# Fitting a nanobody to the helices of a UPF0122 protein

How do you grip a surface where oily side chains sit right beside charged ones? That is the problem posed by our target, a UPF0122 protein from Fusobacterium animalis, or possibly one domain of it. The site is mostly helical and mixes aliphatic and aromatic groups with lysine and arginine. A binder has to cover the former without stranding the charges of the latter.

Here is the target: MILDKFVEIANLFEIYSSLLSEKQKEYLEDHFENDLSLSEIAKNNNVSRQAIYDNIKRGIALLYDYEDKLKFYQIKKT

And here is our starting nanobody: QVQLVESGGRLVQTGGSLRLSCAASGDTDMLFHMGWFRQAPGKEREFVAAIFVVLGTTYYADSVAGRFTISRDNAKNTVALQMNSLKPEDTAIYYCAASDELRSPGRFNYWGQGTQVTVSS

A model of the two together, with the target as the first chain:
């Protein structure tokens, strides 16, 4: 379900976060670890919500690209 | 803000097919999920289908899996629900919904007005 996708992305973030840009890592950490909405992250960083969304979207895509190439999450599940 | 407008609900026979459509407008570039819920009289609203827009992944409730197909036209910000092999228990008001959050379907924050689907025996 959709909840499983959220958990999957959080696990990929835990594995690959050091490979993301500083902003991507920071925003995804705020979202996953601090349970902040995109609006709250935007307010805290004095940027538009669209900017936060764009960074998170790119970060998620990168996490999946790294997993496609490296497969560390799939091995860890075994 | 996001505005959602459903269309396509009507009366159909058991075993029939129907296509629902939902047009989204406003801040649609900030959505993580778009989908469909339904509510039968006297029942709680229940999840039907959704798309995770970042990856295009689709999800279905067990009760509709294999019979319903959700699709999205990224260029037009529309989502459709193709409903096949309809049963009387599919009778409900169908709501288009969207979420600007990554979390579970219970976090959908934008809702349409609903469209009535009635499946007769």
């Amino acid at each position: 379900m959709i909840l499983d996708k959220f958990v999957e992305i959080a696990n990929l973030f835990e594995i690959y976060s050091s490979l993301l840009s500083e902003k991507q890592k920071e925003y995804l950490e705020d979202h996953f670890e601090n349970d902040l909405s995109l609006s709250e992250i935007a307010k805290n960083n004095n940027v538009s919500r669209q900017a936060i969304y764009d960074n998170i979207k790119r970060g998620i895509a990168l996490l999946y690209d790294y997993e496609d190439k490296l497969k560390f999450y799939q091995i860890k599940k075994t | 803000q996001v505005q959602l407008v459903e269309s396509g609900g009507r009366l159909v026979q058991t075993g029939g097919s129907l296509r629902l459509s939902c047009a989204a407008s406003g801040d649609t570039d900030m959505l993580f999920h778009m989908g469909w819920f339904r509510q039968a009289p006297g029942k709680e609203r229940e999840f039907v289908a959704a798309i995770f827009v970042v990856l295009g992944t689709t999800y279905y409730a067990d009760s509709v899996a294999g019979r319903f197909t959700i699709s999205r036209d990224n260029a037009k910000n529309t989502v459709a629900l193709q409903m096949n092999s309809l049963k009387p228990e599919d009778t409900a008001i169908y709501y288009c919904a969207a979420s600007d959050e990554l979390r579970s379907p219970g976090r959908f924050n934008y809702w349409g007005q609903g469209t009535q689907v009635t499946v007769s025996s």

Numbering runs sequentially along each chain and follows no antibody scheme. Every structure and binding effect here is a model prediction, with no experiment behind it.

At the start, the binder's CDR1 lies against the target's Y53, CDR2 spans the amino terminus and the helix carrying I60 and Y64, and CDR3 reaches F6, H31 and R49. A script chooses the replacements, always in the binder, and we compare each variant with the working design, the best so far.

## 1. M30S/V53R/D100Y

By the model's reckoning, M30S/V53R/D100Y is a far weaker binder than the starting design. In CDR1, M30 lies against the target's R49, Q50 and Y53, while V53 in CDR2 only grazes Y53. In CDR3, D100 holds R49 through a salt bridge and a backbone hydrogen bond. The variant cannot be placed reliably. Losing the acid while adding an arginine near a basic surface is a plausible cause, though we cannot separate the replacements.

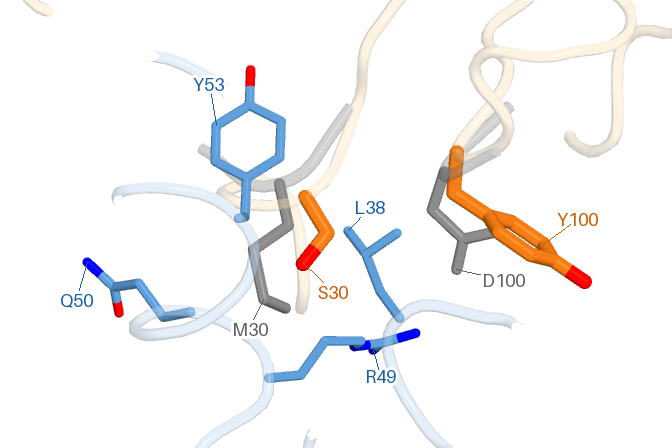
M30S and D100Y near the target's R49, Q50 and Y53, with old side chains gray, new ones orange and target residues blue. The close-ups each come from a single predicted structure, whose polar contacts are dashed; the text follows the consensus of the predictions, so the two can differ.

## 2. S104P/P105S

S104P/P105S seems to leave predicted affinity intact. This swap moves a proline one step along CDR3. The new P104 meets the target's I2 and F6, whereas S105 gives up the old proline's contact with I2. One small nonpolar contact apparently pays for another, and we keep the starting design.

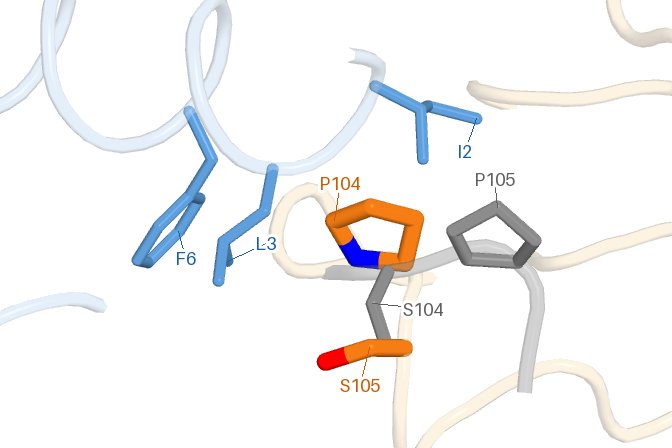
S104P and P105S beside the target's I2, L3 and F6.

## 3. Y59R/D100W/E101Y

The Y59R/D100W/E101Y variant shows much poorer predicted binding. In CDR2, Y59 normally covers the target's M1, I2 and K5, while E101 in CDR3 has no stable partner. The model finds no convincing complex. Charge may be the trouble: tryptophan cannot form D100's salt bridge, and arginine at 59 would approach the target's positive K5.

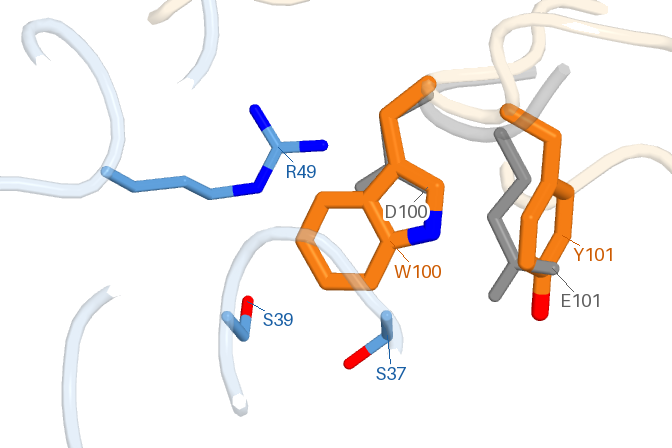
D100W and E101Y near the target's S37, S39 and R49, with the variant laid onto the earlier design's pose.

## 4. H33R/V54S/L55T

The H33R/V54S/L55T variant's computed affinity for the target drops sharply. At the tip of CDR2, V54 rests against the target's K57 and I60, and L55 against Y64; H33 in CDR1 just brushes I2. The variant's position is uncertain. Small hydroxyl side chains probably cover this oily stretch poorly, although the added arginine could share the blame.

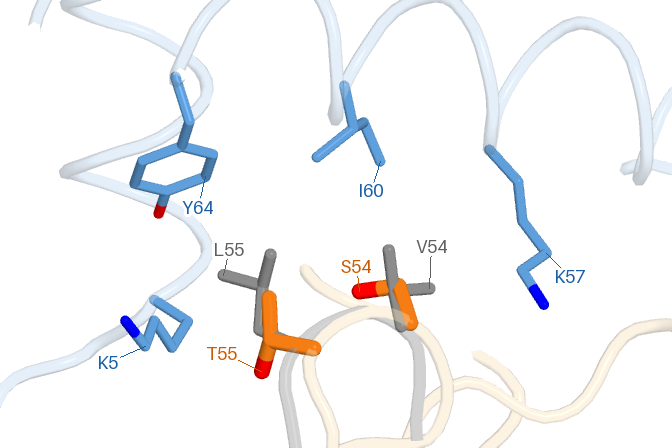
V54S and L55T with the target's K57, I60 and Y64.

## 5. V54W/L55F/D100R

With V54W/L55F/D100R in place, predicted binding falls steeply. Here the CDR2 tip stays hydrophobic but grows, and again we get no trustworthy complex. The rings may crowd the target's I60 and Y64. But the aspartate paired with R49 also becomes a like-charged arginine, so we cannot conclude that size is the problem.

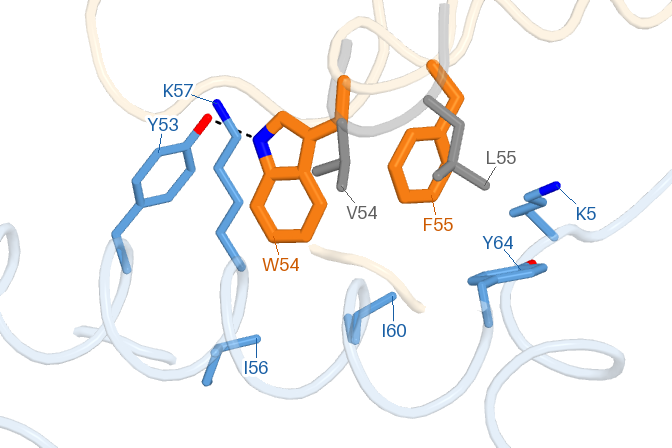
V54W and L55F beside the target's K57, I60 and Y64.

## 6. V54G/Y59F/F108Y

The model rates V54G/Y59F/F108Y a far weaker binder than the working design, and cannot settle on where it sits. Y59 loses a hydroxyl and CDR3's F108 gains one, both next to the target's I2. Glycine at 54 is the more drastic change, leaving no side chain to meet K57 and I60, and is my tentative suspect.

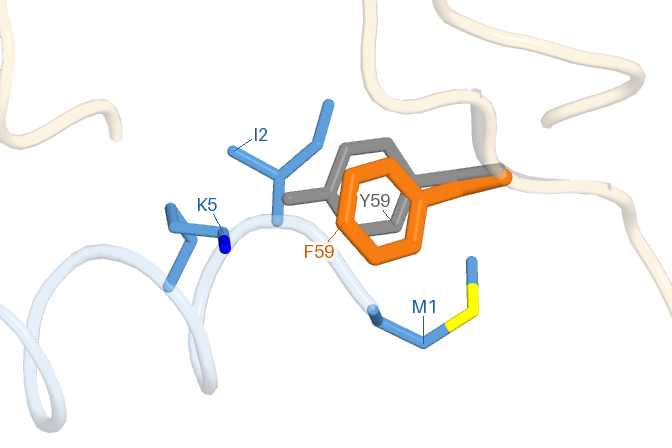
Y59F near the target's M1, I2 and K5, with the variant laid onto the earlier design's pose.

## 7. D29N/L55P

D29N/L55P seems to diminish affinity in the prediction. D29 in CDR1 only skims the target's Q50 and Y53, while L55 supplies the contact with Y64. With no dependable structure for the variant, we can only infer: proline may distort the CDR2 tip, and asparagine removes a negative charge near a basic region. The starting design remains our working design.

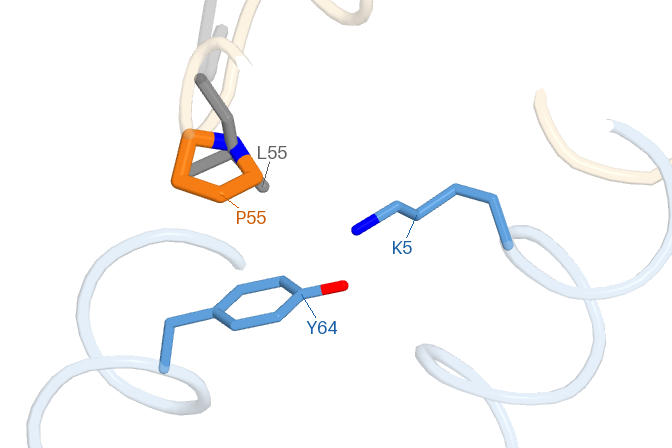
L55P with the target's K5 and Y64.

## 8. Y59E/S104R

The Y59E/S104R variant shows better predicted binding, and becomes the working design. Glutamate keeps the tyrosine's contacts with the target's M1 and I2, leaves K5, and adds hydrogen bonds to the backbone of M1 and I2. A carboxylate suits the exposed backbone NH groups at the start of a chain. R104 finds no lasting partner, so E59 is the likelier contributor, though CDR3 also readjusts: R103 gains the target's H31 and the D35 backbone, while L102 leaves H31 and I60.

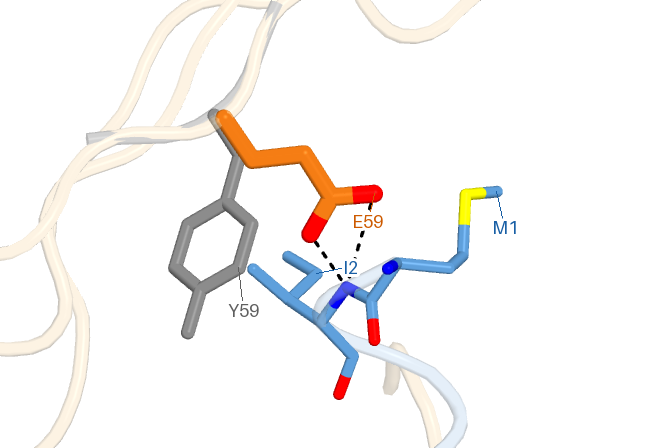
Y59E at the target's M1 and I2, with the old binder laid onto the new pose.

## 9. M34I/G106Y

The M34I/G106Y variant's modelled affinity increases, and we carry both replacements forward. Position 34 in CDR1 stays clear of the target. In CDR3, glycine 106 hardly reaches the target's L3, but tyrosine lays a ring against it, and the binder's L102 gains a backbone hydrogen bond to H31. Covering an exposed leucine is a reasonable explanation, although I34 could help from within the fold.

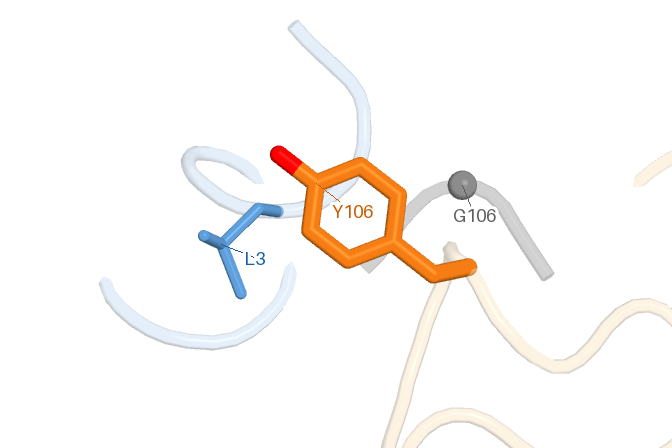
G106Y beside the target's L3.

## 10. F32I/D100I

With F32I/D100I in place, computed binding falls a long way. The binder's F32, in CDR1, nestles among the target's L38, Y53 and I56; isoleucine retains only Y53. At 100, isoleucine loses every interaction with R49 and merely grazes L38. Both new side chains are oily, yet it appears that one lacks the ring's reach and the other the charge that arginine needs.

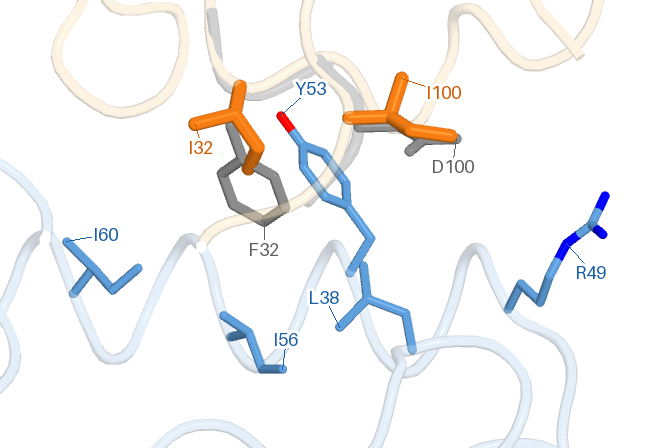
F32I and D100I among the target's L38, R49, Y53 and I56.

## 11. D29F/L31Y/F52W

By the model's estimate, D29F/L31Y/F52W binds far more weakly than the working design. F29 remains peripheral, and Y31 preserves the backbone hydrogen bond to the target's Y53. In CDR2, W52 keeps the phenylalanine's contacts with K5, I9 and I60 and adds Y64. Elsewhere, though, framework residue F47 loses I2, and D100 loses its backbone hydrogen bond to R49. The extra bulk may shift the whole binder, so a local gain can mislead us.

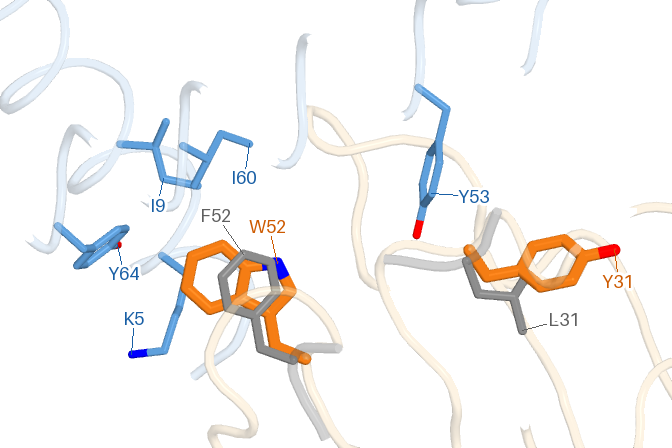
F52W and L31Y with the target's K5, I9, Y53, I60 and Y64.

## 12. E59I/P105D

E59I/P105D appears to leave computed affinity about where it was, so the working design stands. Isoleucine still touches the target's M1 and I2 but cannot make glutamate's hydrogen bond, and D105 drops the proline's contact with L3. Unless the two changes offset each other, that hydrogen bond matters less than we might have supposed.

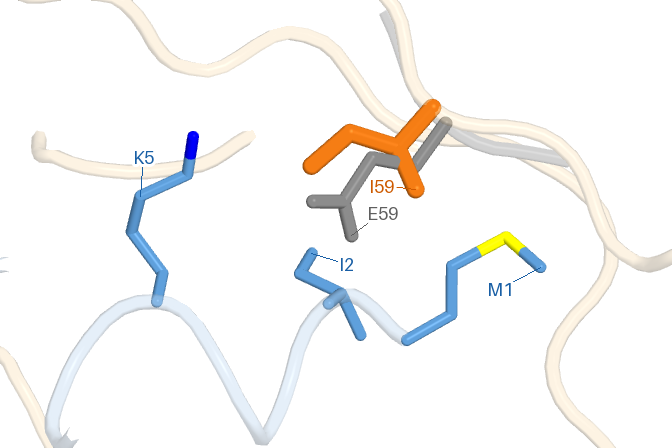
E59I near the target's M1, I2 and K5.

## 13. T28A/L102F/P105A

The T28A/L102F/P105A variant shows much better predicted binding and takes over as the working design. In the previous design, L102 touches the target's F32 and makes a backbone hydrogen bond to H31. Phenylalanine keeps both and also contacts K5, I9, H31 and I60. Neither alanine has a steady contact, and P105's hold on L3 is gone. The ring, filling a largely nonpolar pocket between helices, is the probable source of the gain, though it is not tested alone.

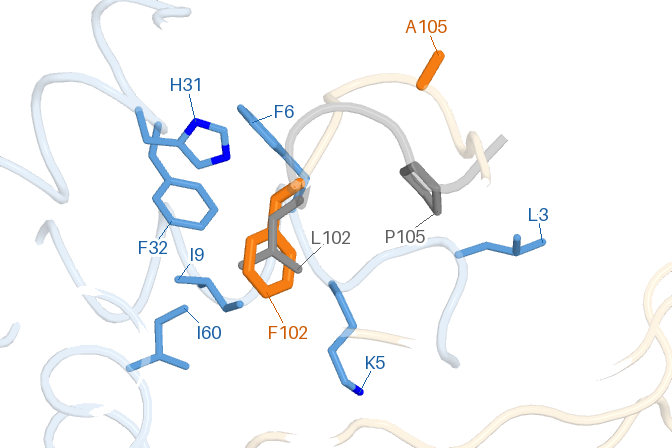
L102F and P105A with the target's L3, K5, I9, H31, F32 and I60.

## 14. A50V/F52W/R103I

The A50V/F52W/R103I variant's predicted affinity decreases greatly. In CDR2, V50 loses alanine's faint touch on the target's I2, and W52 trades Y64 for I2 while keeping K5. I103 engages F6 and H31 more than the arginine does. However, the binder's F32 loses K57, and its H33 loses I2 and K5. Once again tryptophan at 52 accompanies losses elsewhere, suggesting that it disturbs the fit.

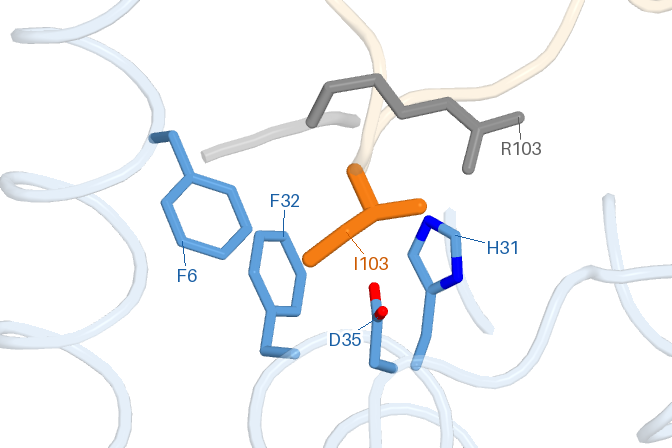
R103I beside the target's F6, H31, F32 and D35.

## 15. D29N/E59Y

With D29N/E59Y in place, modelled binding falls markedly. N29 remains at the edge, near the target's Q50 and Y53. The restored tyrosine regains K5 but forfeits the hydrogen bonds to M1 and I2, while the binder's H33 loses K5 and its F52 loses Y64. Since isoleucine at 59 is tolerated in variant 12, lost hydrogen bonds are an incomplete explanation. The ring's bulk, or the charge removed at 29, may also count.

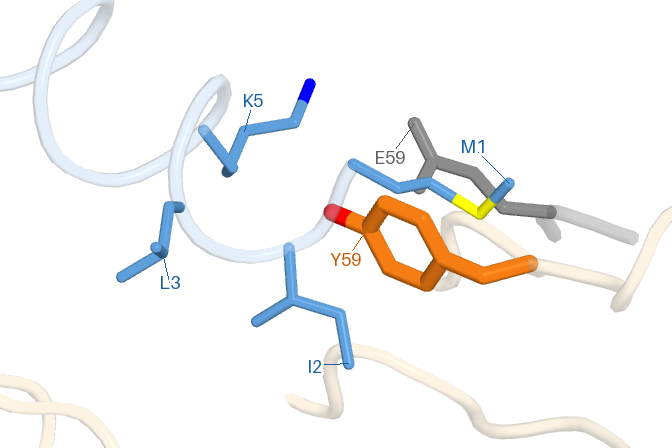
E59Y at the target's M1, I2, L3 and K5.

## 16. L55W/F102V

The model judges L55W/F102V a far weaker binder than the working design, and offers no reliable complex. Valine is probably too short to fill the pocket that F102 occupies among the target's I9, H31, F32 and I60. Tryptophan may also fit against Y64 less comfortably than leucine does.

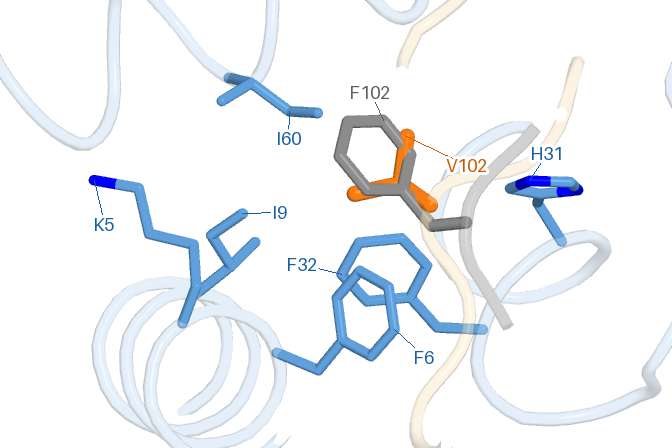
F102V among the target's K5, I9, H31, F32 and I60.

## 17. F32L/A50S/F52W

F32L/A50S/F52W seems to diminish predicted affinity severely, leaving the binder's placement unresolved. Leucine removes the ring that spans the target's L38, Y53, I56 and K57. Serine adds polarity near I2, and tryptophan enlarges the side chain between K5 and Y64. Any of these could contribute, and none is carried forward.

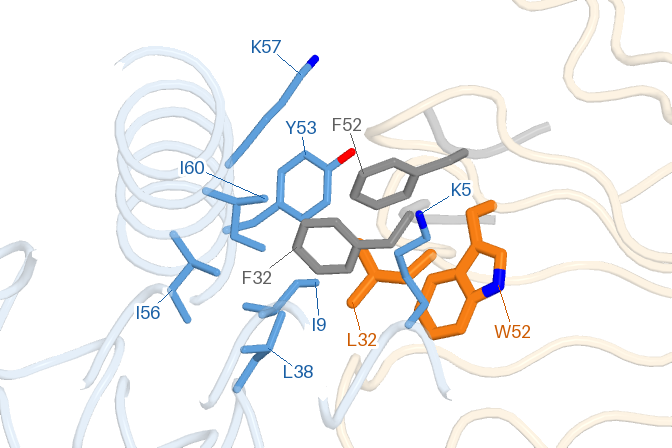
F32L and F52W with the target's K5, I9, L38, Y53, I56 and K57.

## What this target asks of a binder

Our best design is variant 13, which carries T28A/M34I/Y59E/L102F/S104R/P105A/G106Y. It is predicted to bind far better than the start, with a confidently modelled interface.

Here is its sequence: QVQLVESGGRLVQTGGSLRLSCAASGDADMLFHIGWFRQAPGKEREFVAAIFVVLGTTEYADSVAGRFTISRDNAKNTVALQMNSLKPEDTAIYYCAASDEFRRAYRFNYWGQGTQVTVSS

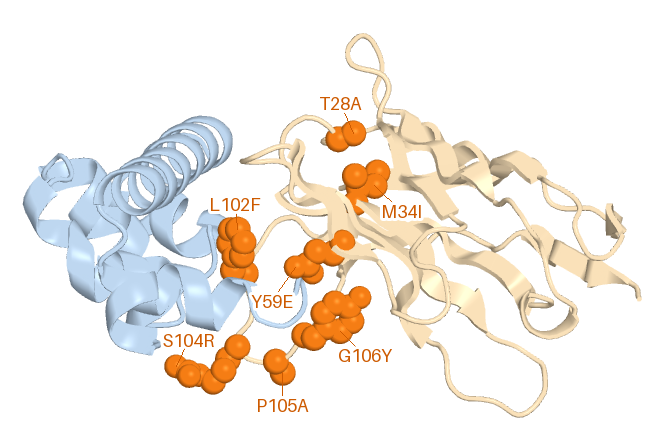
The whole final complex, with the target pale blue, the binder pale orange and side chains that differ from the start as orange spheres.

Because replacements always come in groups, the lessons for single positions are inferences. The predictions favor phenylalanine at three binder positions: 102, in the pocket lined by the target's I9, H31, F32 and I60; 32, against L38, Y53 and I56; and 52, between K5 and Y64. They favor the medium aliphatic V54 and L55 along the target's K57-to-Y64 stretch, and a tyrosine at 106 to cover L3.

Among polar groups, they favor aspartate at 100, paired with the target's R49. At 59 they favor glutamate against M1 and I2, with isoleucine apparently tolerated. Binder positions 104 and 105 look permissive.

What should we avoid? The predictions weigh against removing the acid at 100, shrinking the rings at 32 or 102, putting tryptophan at 52, and altering the CDR2 tip. D29 may also be worth keeping, although its faint contacts do not explain why. Overall, they favor rings sized to each hollow, with acids facing the target's R49 and amino terminus.